The target is a CarD-like/TRCF domain from Eubacteriales.

Target sequence: MFRIGEHVMYRNIGICEVEAIGKIGFSSDKEKEYYTLRPLCATNNSRFYVPVGASASMRNIISRQEAYRYLAELESMQTKPFCAAKQTQLTAHYDELLTKYDVTDHLILFKELCQKEKKIKEDGKKFGQRESVYKNQVEKLLIDEFAYALDETPGASKERLYKALITC

Starting minibinder sequence: NKEAEFLEARAEPISDYLYKDGKPLSKKELKEKRDALISYLSFEMPGESSKKLLKKILKIIAKRKKEKGETVLNIEDIV

Predicted starting complex, target first:
């Protein structure tokens, strides 16, 4: 149960503020109540509505202690580039890691895609556009959450995440 | 059928959400409200594509507006 003014991680959108709790005008169930989420990093006036009973799509932002533990986990985890014959197999793998909304899964995805990008560039090839979209998405989610948890700039958190990768 | 009832029940409330003074909201405003609608629909009918459901609802709204001789929103501005 979240309160107005709390900051949460919502799905793969990122950090949101709980702006309101109440009924919404276009809902067919007039008794149903929703969280109104305001994304912190949006450049527009977008909002998201989440039923109060469906708050499993929302979670607490990691603590400072958890952030340091996750950075150590990222450094030590063993991953390798994911390779598959079909594009649908690639997207199924990446979507599975991305859509559980879990920090560990996002770290795995981030590390796998960074390793794949490095290997492809070493082979003189261009990293695929679809995979770049996944990498950019998960990278931004991690940077923003870690920056919030550690009370630092996104640039500082990006530096920490990439430093953890160099010790493969 | 169940999907048809779902779409019909939501067409008028969503139309009211996307129109002001008989005219569709601006392209910028429509895109902002798209996020709210996609979020809402994703919980109302999980297991279906929310973008696809929204597109079907917008087609119903557009048909009703056209039949009444009213300004029709551009579905491409929101979906």
């Amino acid at each position: 149960m979240f309160r107005i003014g709390e900051h949460v991680m919502y799905r793969n959108i990122g950090i949101c503020e709980v702006e309101a709790i109440g009924k919404i005008g276009f809902s067919s169930d007039k008794e149903k109540e929703y969280y109104t989420l305001r994304p912190l990093c949006a450049t527009n006036n977008s909002r998201f509505y989440v039923p109060v009973g469906a708050s499993a799509s929302m979670r607490n932002i990691i603590s400072r202690q958890e952030a340091y533990r996750y950075l150590a986990e990222l450094e030590s985890m063993q991953t390798k580039p994911f390779c598959a014959a079909k594009q649908t197999q690639l997207t199924a793998h990446y979507d599975e890691l991305l859509t559980k909304y879990d920090v560990t899964d996002h770290l795995i995805l981030f590390k796998e895609l960074c390793q794949k990008e490095k290997k492809i560039k070493e082979d003189g090839k261009k990293f695929g556009q679809r995979e770049s979209v996944y990498k950019n998405q998960v990278e931004k989610l991690l940077i923003d959450e870690f920056a919030y948890a550690l009370d630092e700039t996104p640039g500082a958190s990006k530096e920490r995440l990439y430093k953890a990768l160099i010790t493969c | 059928n169940k999907e048809a009832e779902f779409l019909e029940a939501r067409a008028e409330p969503i139309s009211d959400y996307l129109y002001k003074d008989g005219k569709p909201l601006s392209k910028k405003e429509l895109k902002e409200k798209r996020d709210a609608l996609i979020s809402y629909l994703s919980f109302e009918m999980p297991g279906e594509s929310s973008k696809k459901l929204l597109k079907k609802i917008l087609k119903i709204i557009a048909k009703r507006k056209k039949e009444k001789g009213e300004t029709v929103l551009n579905i491409e501005d929101i979906v």

All structures and binding outcomes here are predictions drawn from modeled interfaces, not measurements.

Per the model, the binder mutations E32L and E44P probably impair recognition severely relative to the starting design, which remains the running best. Both lie in helix 2. L32 touches target N45 but loses glutamate's contact with N44 and hydrogen bond to the N45 backbone. P44 gives up a salt bridge to target K32 and a hydrogen bond to target Y34, and proline may also strain the helix.

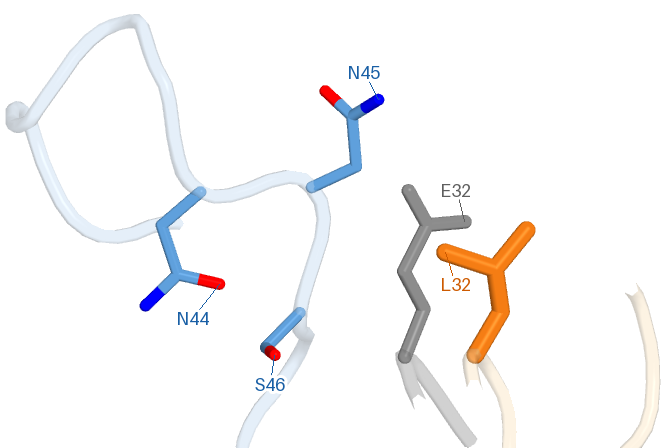
E32L beside target N44, N45 and S46, with the old side chain gray, the new one orange and target residues blue. Throughout, dashed lines are the polar contacts of just the one model drawn; the text counts only contacts that most of the models share.

A36R with Y40L in the binder: likely a far poorer binder than the running best. Originally, A36 in helix 2 lies against target Y49 and shares a backbone hydrogen bond with R47. Nearby Y40 rests on target I24, F26, S27 and Y34 and hydrogen-bonds to the S28 backbone. The candidate cannot be placed reliably, perhaps because arginine crowds a close approach or leucine underfills the tyrosine site.

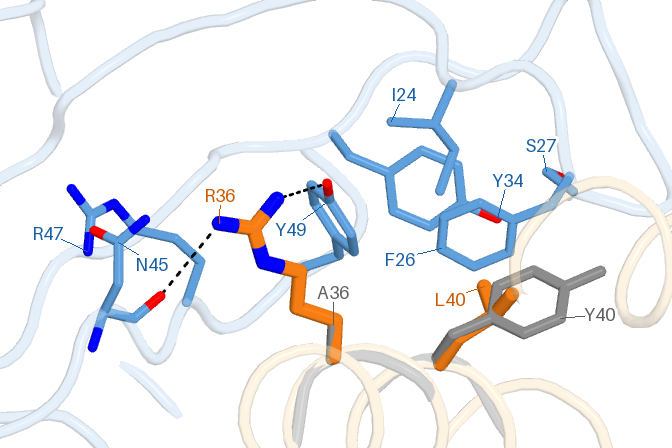
Y40L and A36R with target I24, F26, Y34, R47 and Y49.

The binder bearing F43L and E44I is predicted to engage the target much less tightly than the running best does. F43, in helix 2, contacts target R11, V50, P51, A54 and S57. No dependable pose emerges, but leucine removes the flat ring and isoleucine cannot reproduce the polar bonds of E44.

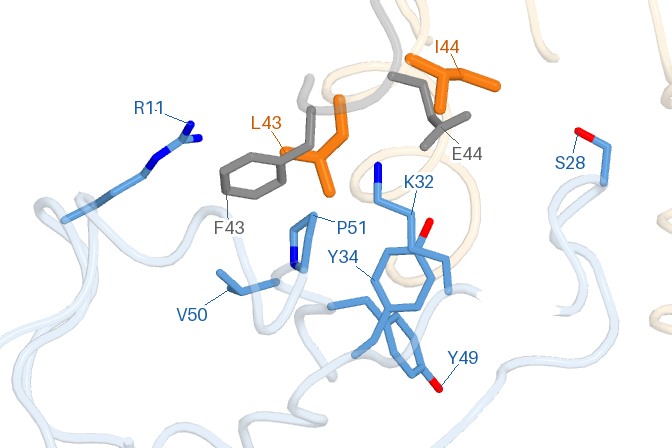
F43L and E44I with target R11, K32, Y34, V50 and P51.

Against the target, the Y17L/E32M variant is predicted to perform worse than the running best. In helix 1, L17 meets target F26 as tyrosine did. M32 retains contact with target N45 but loses N44 and the hydrogen bond. A new contact between binder Y40 and target Y49 apparently does not compensate.

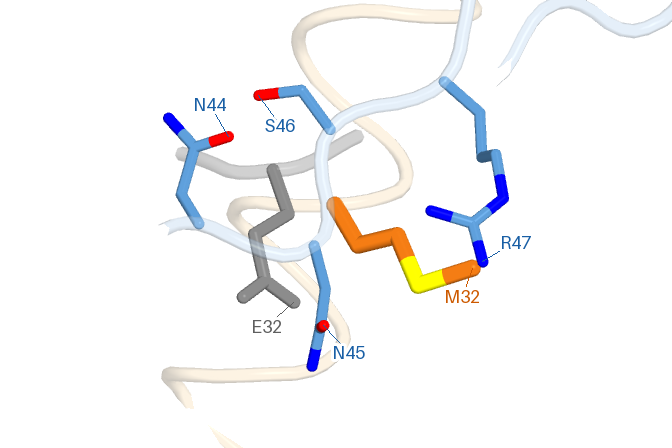
E32M with target N44, N45, S46 and R47.

According to the model, D35Q with S39T probably weakens recognition greatly. In helix 2, D35 hydrogen-bonds to target S46, and S39 to target Y10 and the Y49 backbone, while both touch F48. Q35 keeps only F48, and T39 merely grazes its partners. The backbone bond between binder A36 and target R47 also disappears, as does the bond from binder S42 to target R11, suggesting that bulkier side chains push the helix off the target strand.

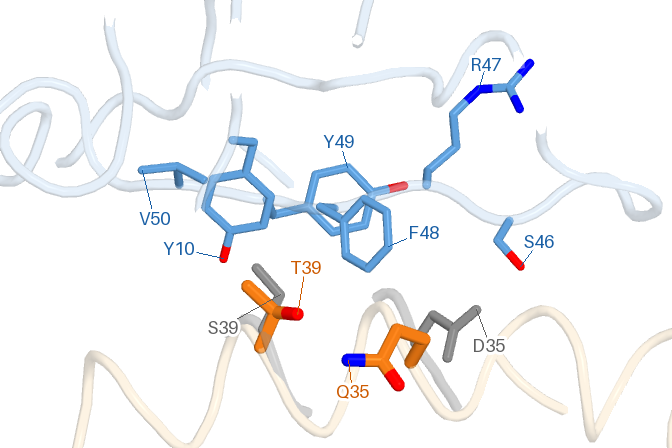
S39T and D35Q with target Y10, S46, F48 and Y49.

E32Q with Y40D: likely a much weaker binder than the running best. The model finds no trustworthy arrangement for this candidate. Glutamine largely preserves the shape of E32, whereas aspartate puts a short, charged group where a ring covered target I24 and F26, making Y40D the more plausible cause.

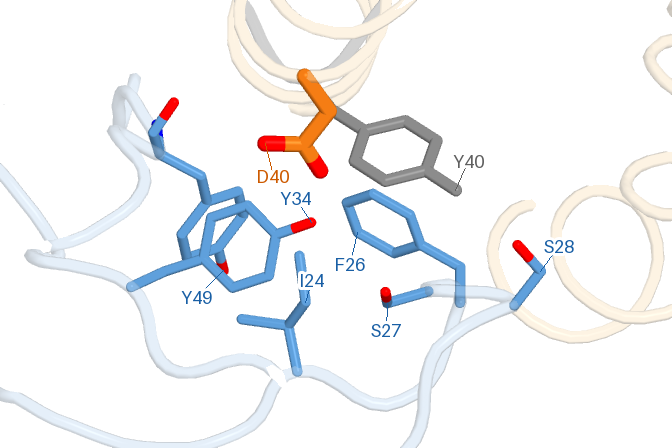
Y40D, laid onto the earlier design's pose, with target I24, F26, S27, S28 and Y34.

With L37F and Y40M, the binder is expected to hold the target far less tightly than the running best does. F37, in helix 2, keeps leucine's contact with target F26. M40 reaches F26 and Y34 but loses I24, S27 and the hydrogen bond to the S28 backbone. Binder E44 forms bonds to target S28 and loses its salt bridge to K32. A flexible chain seems a poor substitute for the tyrosine ring and hydroxyl.

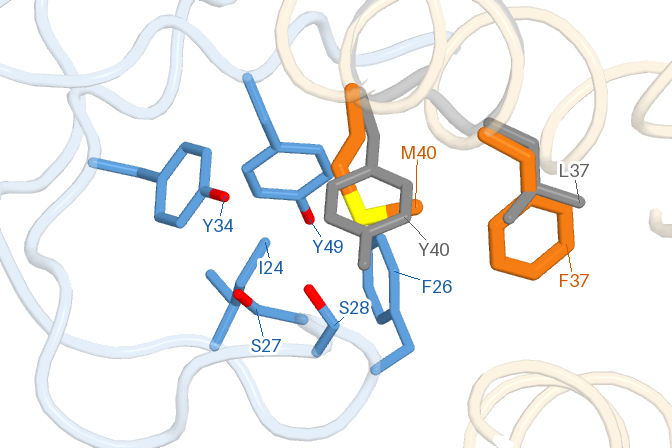
Y40M and L37F with target I24, F26, S27, S28 and Y34.

The Y17T/E32F variant is modeled as performing worse than the running best. T17 still touches target F26, while F32 exchanges target N44 and N45 for S46. An aromatic ring may be ill suited to this polar loop, although the smaller residue at 17 could also contribute.

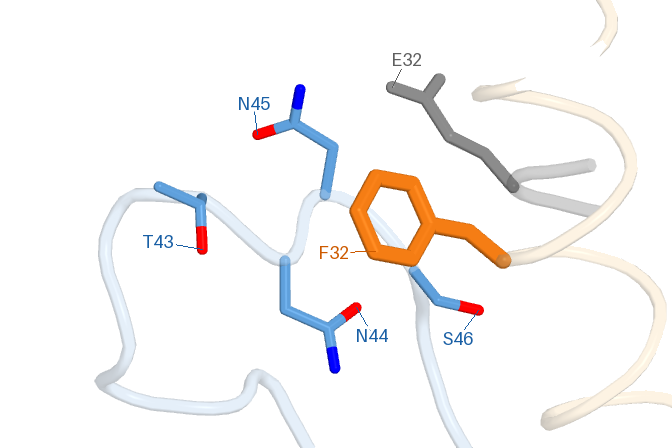
E32F with target T43, N44, N45 and S46.

Per the model, E32Q combined with S39I probably impairs recognition sharply. The candidate's position on the target is uncertain. Isoleucine lacks the hydroxyl of S39 and adds branched bulk beside target F48 and Y49, so it may obstruct close approach, as inferred for threonine.

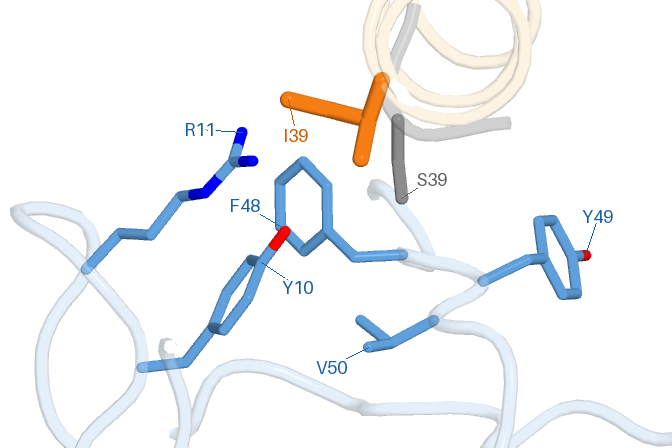
S39I with target Y10, R11, F48, Y49 and V50.

Y17K with E32S: likely on par with the running best, which stays unchanged. K17 maintains contact with target F26, presumably through its aliphatic stem, and S32 touches only N45. The hydrogen bond from binder S39 to target Y10 also lapses. Neither that bond nor the one made by E32 appears essential, so the latter's loss alone cannot explain the earlier declines.

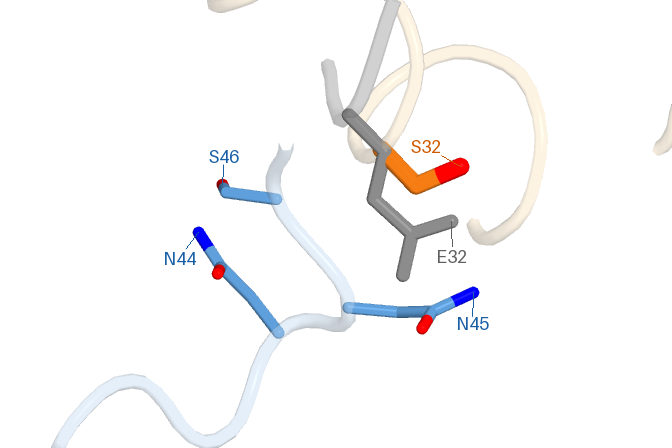
E32S with target N44, N45 and S46.

The binder bearing E32F and S39A is predicted to engage the target far less tightly than the running best does. No credible pose is found. Because E32F was less damaging alongside Y17T, suspicion falls on S39A. Alanine adds no bulk, which suggests that the serine hydroxyl itself matters, perhaps for bonding to the backbone of target Y49.

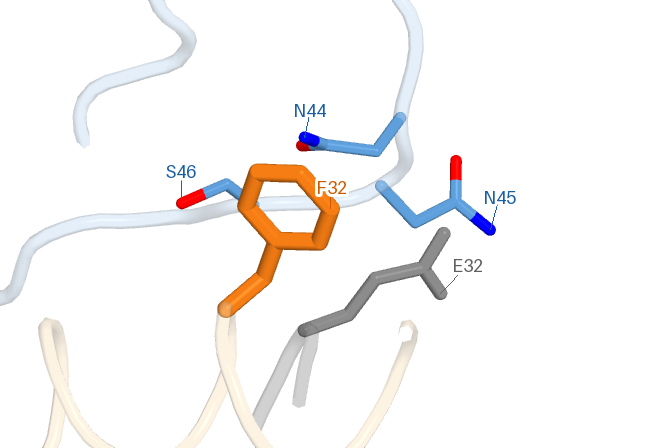
E32F near target N44, N45 and S46.

Against the target, the D35L/L37M variant is expected to fare much worse than the running best. L35 keeps target F48 but loses S46, and M37 no longer rests steadily on F26. As with D35Q, binder A36 loses its backbone bond to target R47, consistent with limited room at position 35.

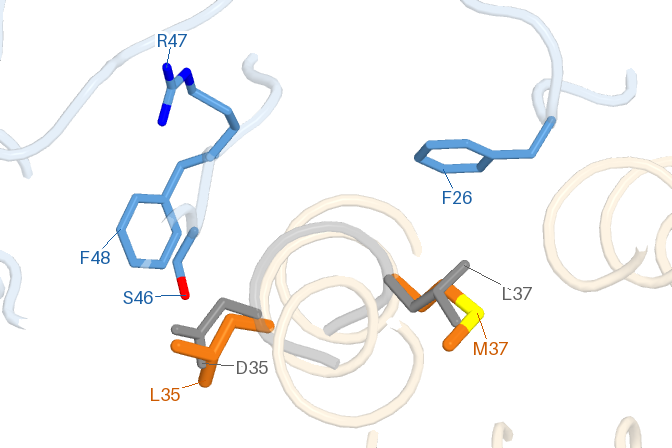
D35L and L37M with target F26, S46, R47 and F48.

In the model, Y40W with E44F probably compromises recognition severely. The candidate has no reliable placement. Tryptophan is aromatic but larger than tyrosine and lacks its hydroxyl, while phenylalanine cannot pair with the charge of target K32. Either could be responsible.

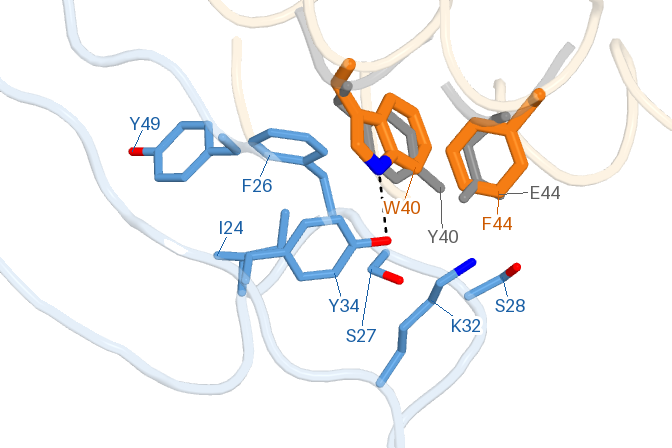
Y40W and E44F with target I24, F26, K32 and Y34.

I14M with F43H: likely a better binder than the running best, and both mutations are carried forward. M14, in helix 1, contacts target F26 as isoleucine did. H43 retains target R11, V50 and P51, relinquishes A54 and S57, and hydrogen-bonds to Y10, which binder S39 no longer does. A polar ring plausibly suits this partly polar patch, though better packing by methionine could share the credit.

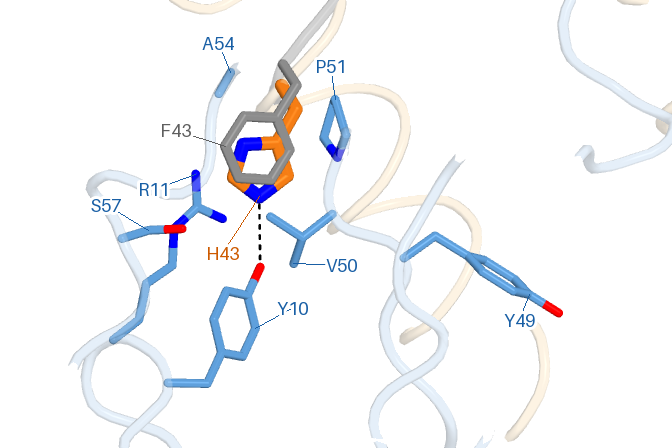
F43H with target Y10, R11, V50, P51, A54 and S57.

The binder bearing the further mutations D35S and E48Y is predicted to engage the target more tightly than the running best does, and it replaces that design. S35 keeps contact with target F48 and hydrogen-bonds to the R47 backbone, whereas aspartate bonded to S46. A small polar residue may let the helix settle against the strand. Binder position 48, in a loop, has no persistent target contact before or after, so any contribution from it is unexplained.

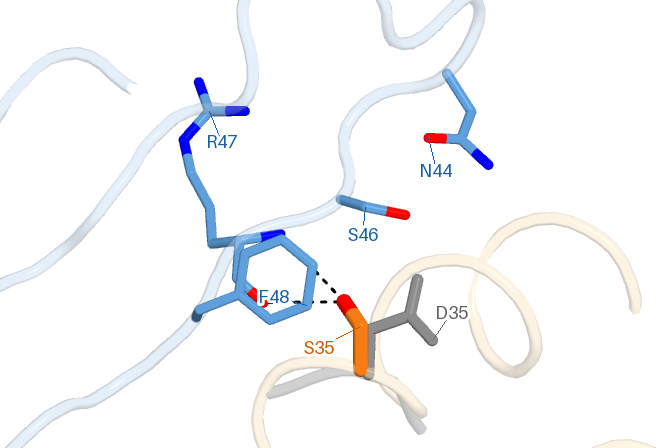
D35S with target N44, S46, R47 and F48.

Against the target, the E32N/S39F variant is predicted to perform far worse than the new running best. N32 only brushes the target loop at N44 to S46. F39 spreads over target Y10, R11, I13 and F48 but forfeits the bond to the Y49 backbone. Binder S35 and A36 also lose their bonds to R47, suggesting that the ring wedges the partners apart.

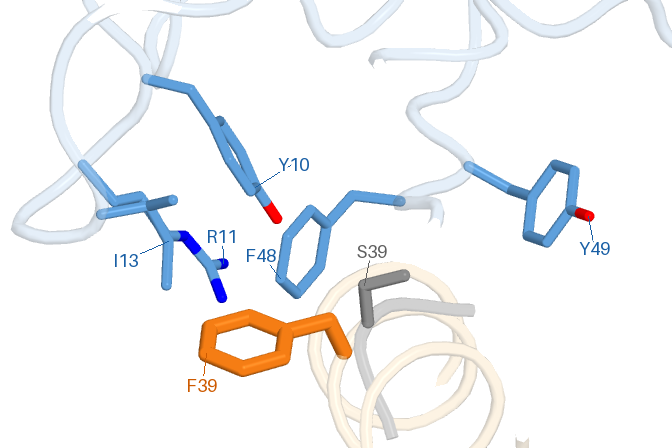
S39F with target Y10, R11, I13, F48 and Y49.

Per the model, M14F with Y40S probably impairs recognition greatly. F14 preserves contact with target F26. In the running best, Y40 hydrogen-bonds to the F26 backbone and covers I24, F26, S27 and Y34, whereas S40 merely touches F26. Binder A36 gains contact with F26, but serine probably leaves the site underfilled.

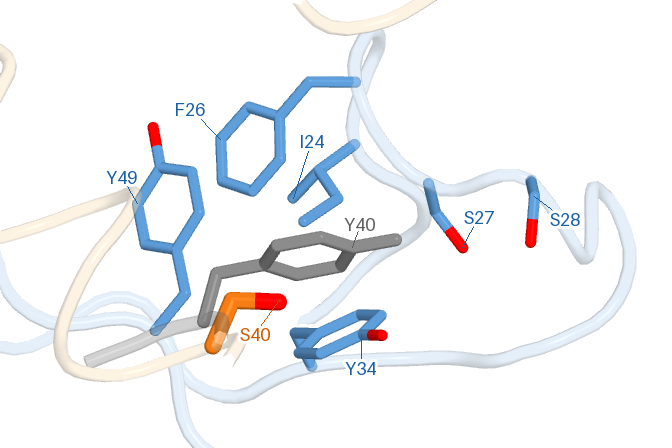
Y40S with target I24, F26, S27, S28 and Y34.

The best design overall carries I14M, D35S, F43H and E48Y. It is predicted to bind far better than the starting design, with a confidently modeled interface.

Final sequence: NKEAEFLEARAEPMSDYLYKDGKPLSKKELKEKRSALISYLSHEMPGYSSKKLLKKILKIIAKRKKEKGETVLNIEDIV

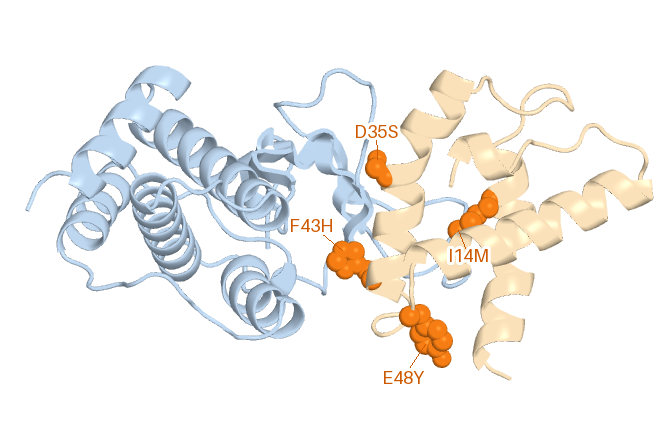
The final complex, with the target pale blue, the binder pale orange and side chains that differ from the start as orange spheres.

The predictions favor a binder that surrounds target F26 with P13, M14, Y17, L37 and Y40 while holding helix 2 close to target R47 through Y49. That approach appears to need small residues: serine at 35, alanine at 36 and serine at 39, all hydrogen-bonded to the target backbone. Tyrosine is preferred at 40, histidine at 43 beside target Y10, and glutamate at 44 opposite target K32. Binder R10 and S42 add hydrogen bonds to target S28 and R11, respectively. Positions 17 and 32 accept lysine and serine together, but no candidate altered there improves. Because every mutation was tested in a pair, individual preferences remain inferences. The modeled outcomes argue against bulk at 35, 36 or 39, large nonpolar residues at 32, removal of the hydroxyl at 39 or the charge at 44, and each tested replacement of Y40.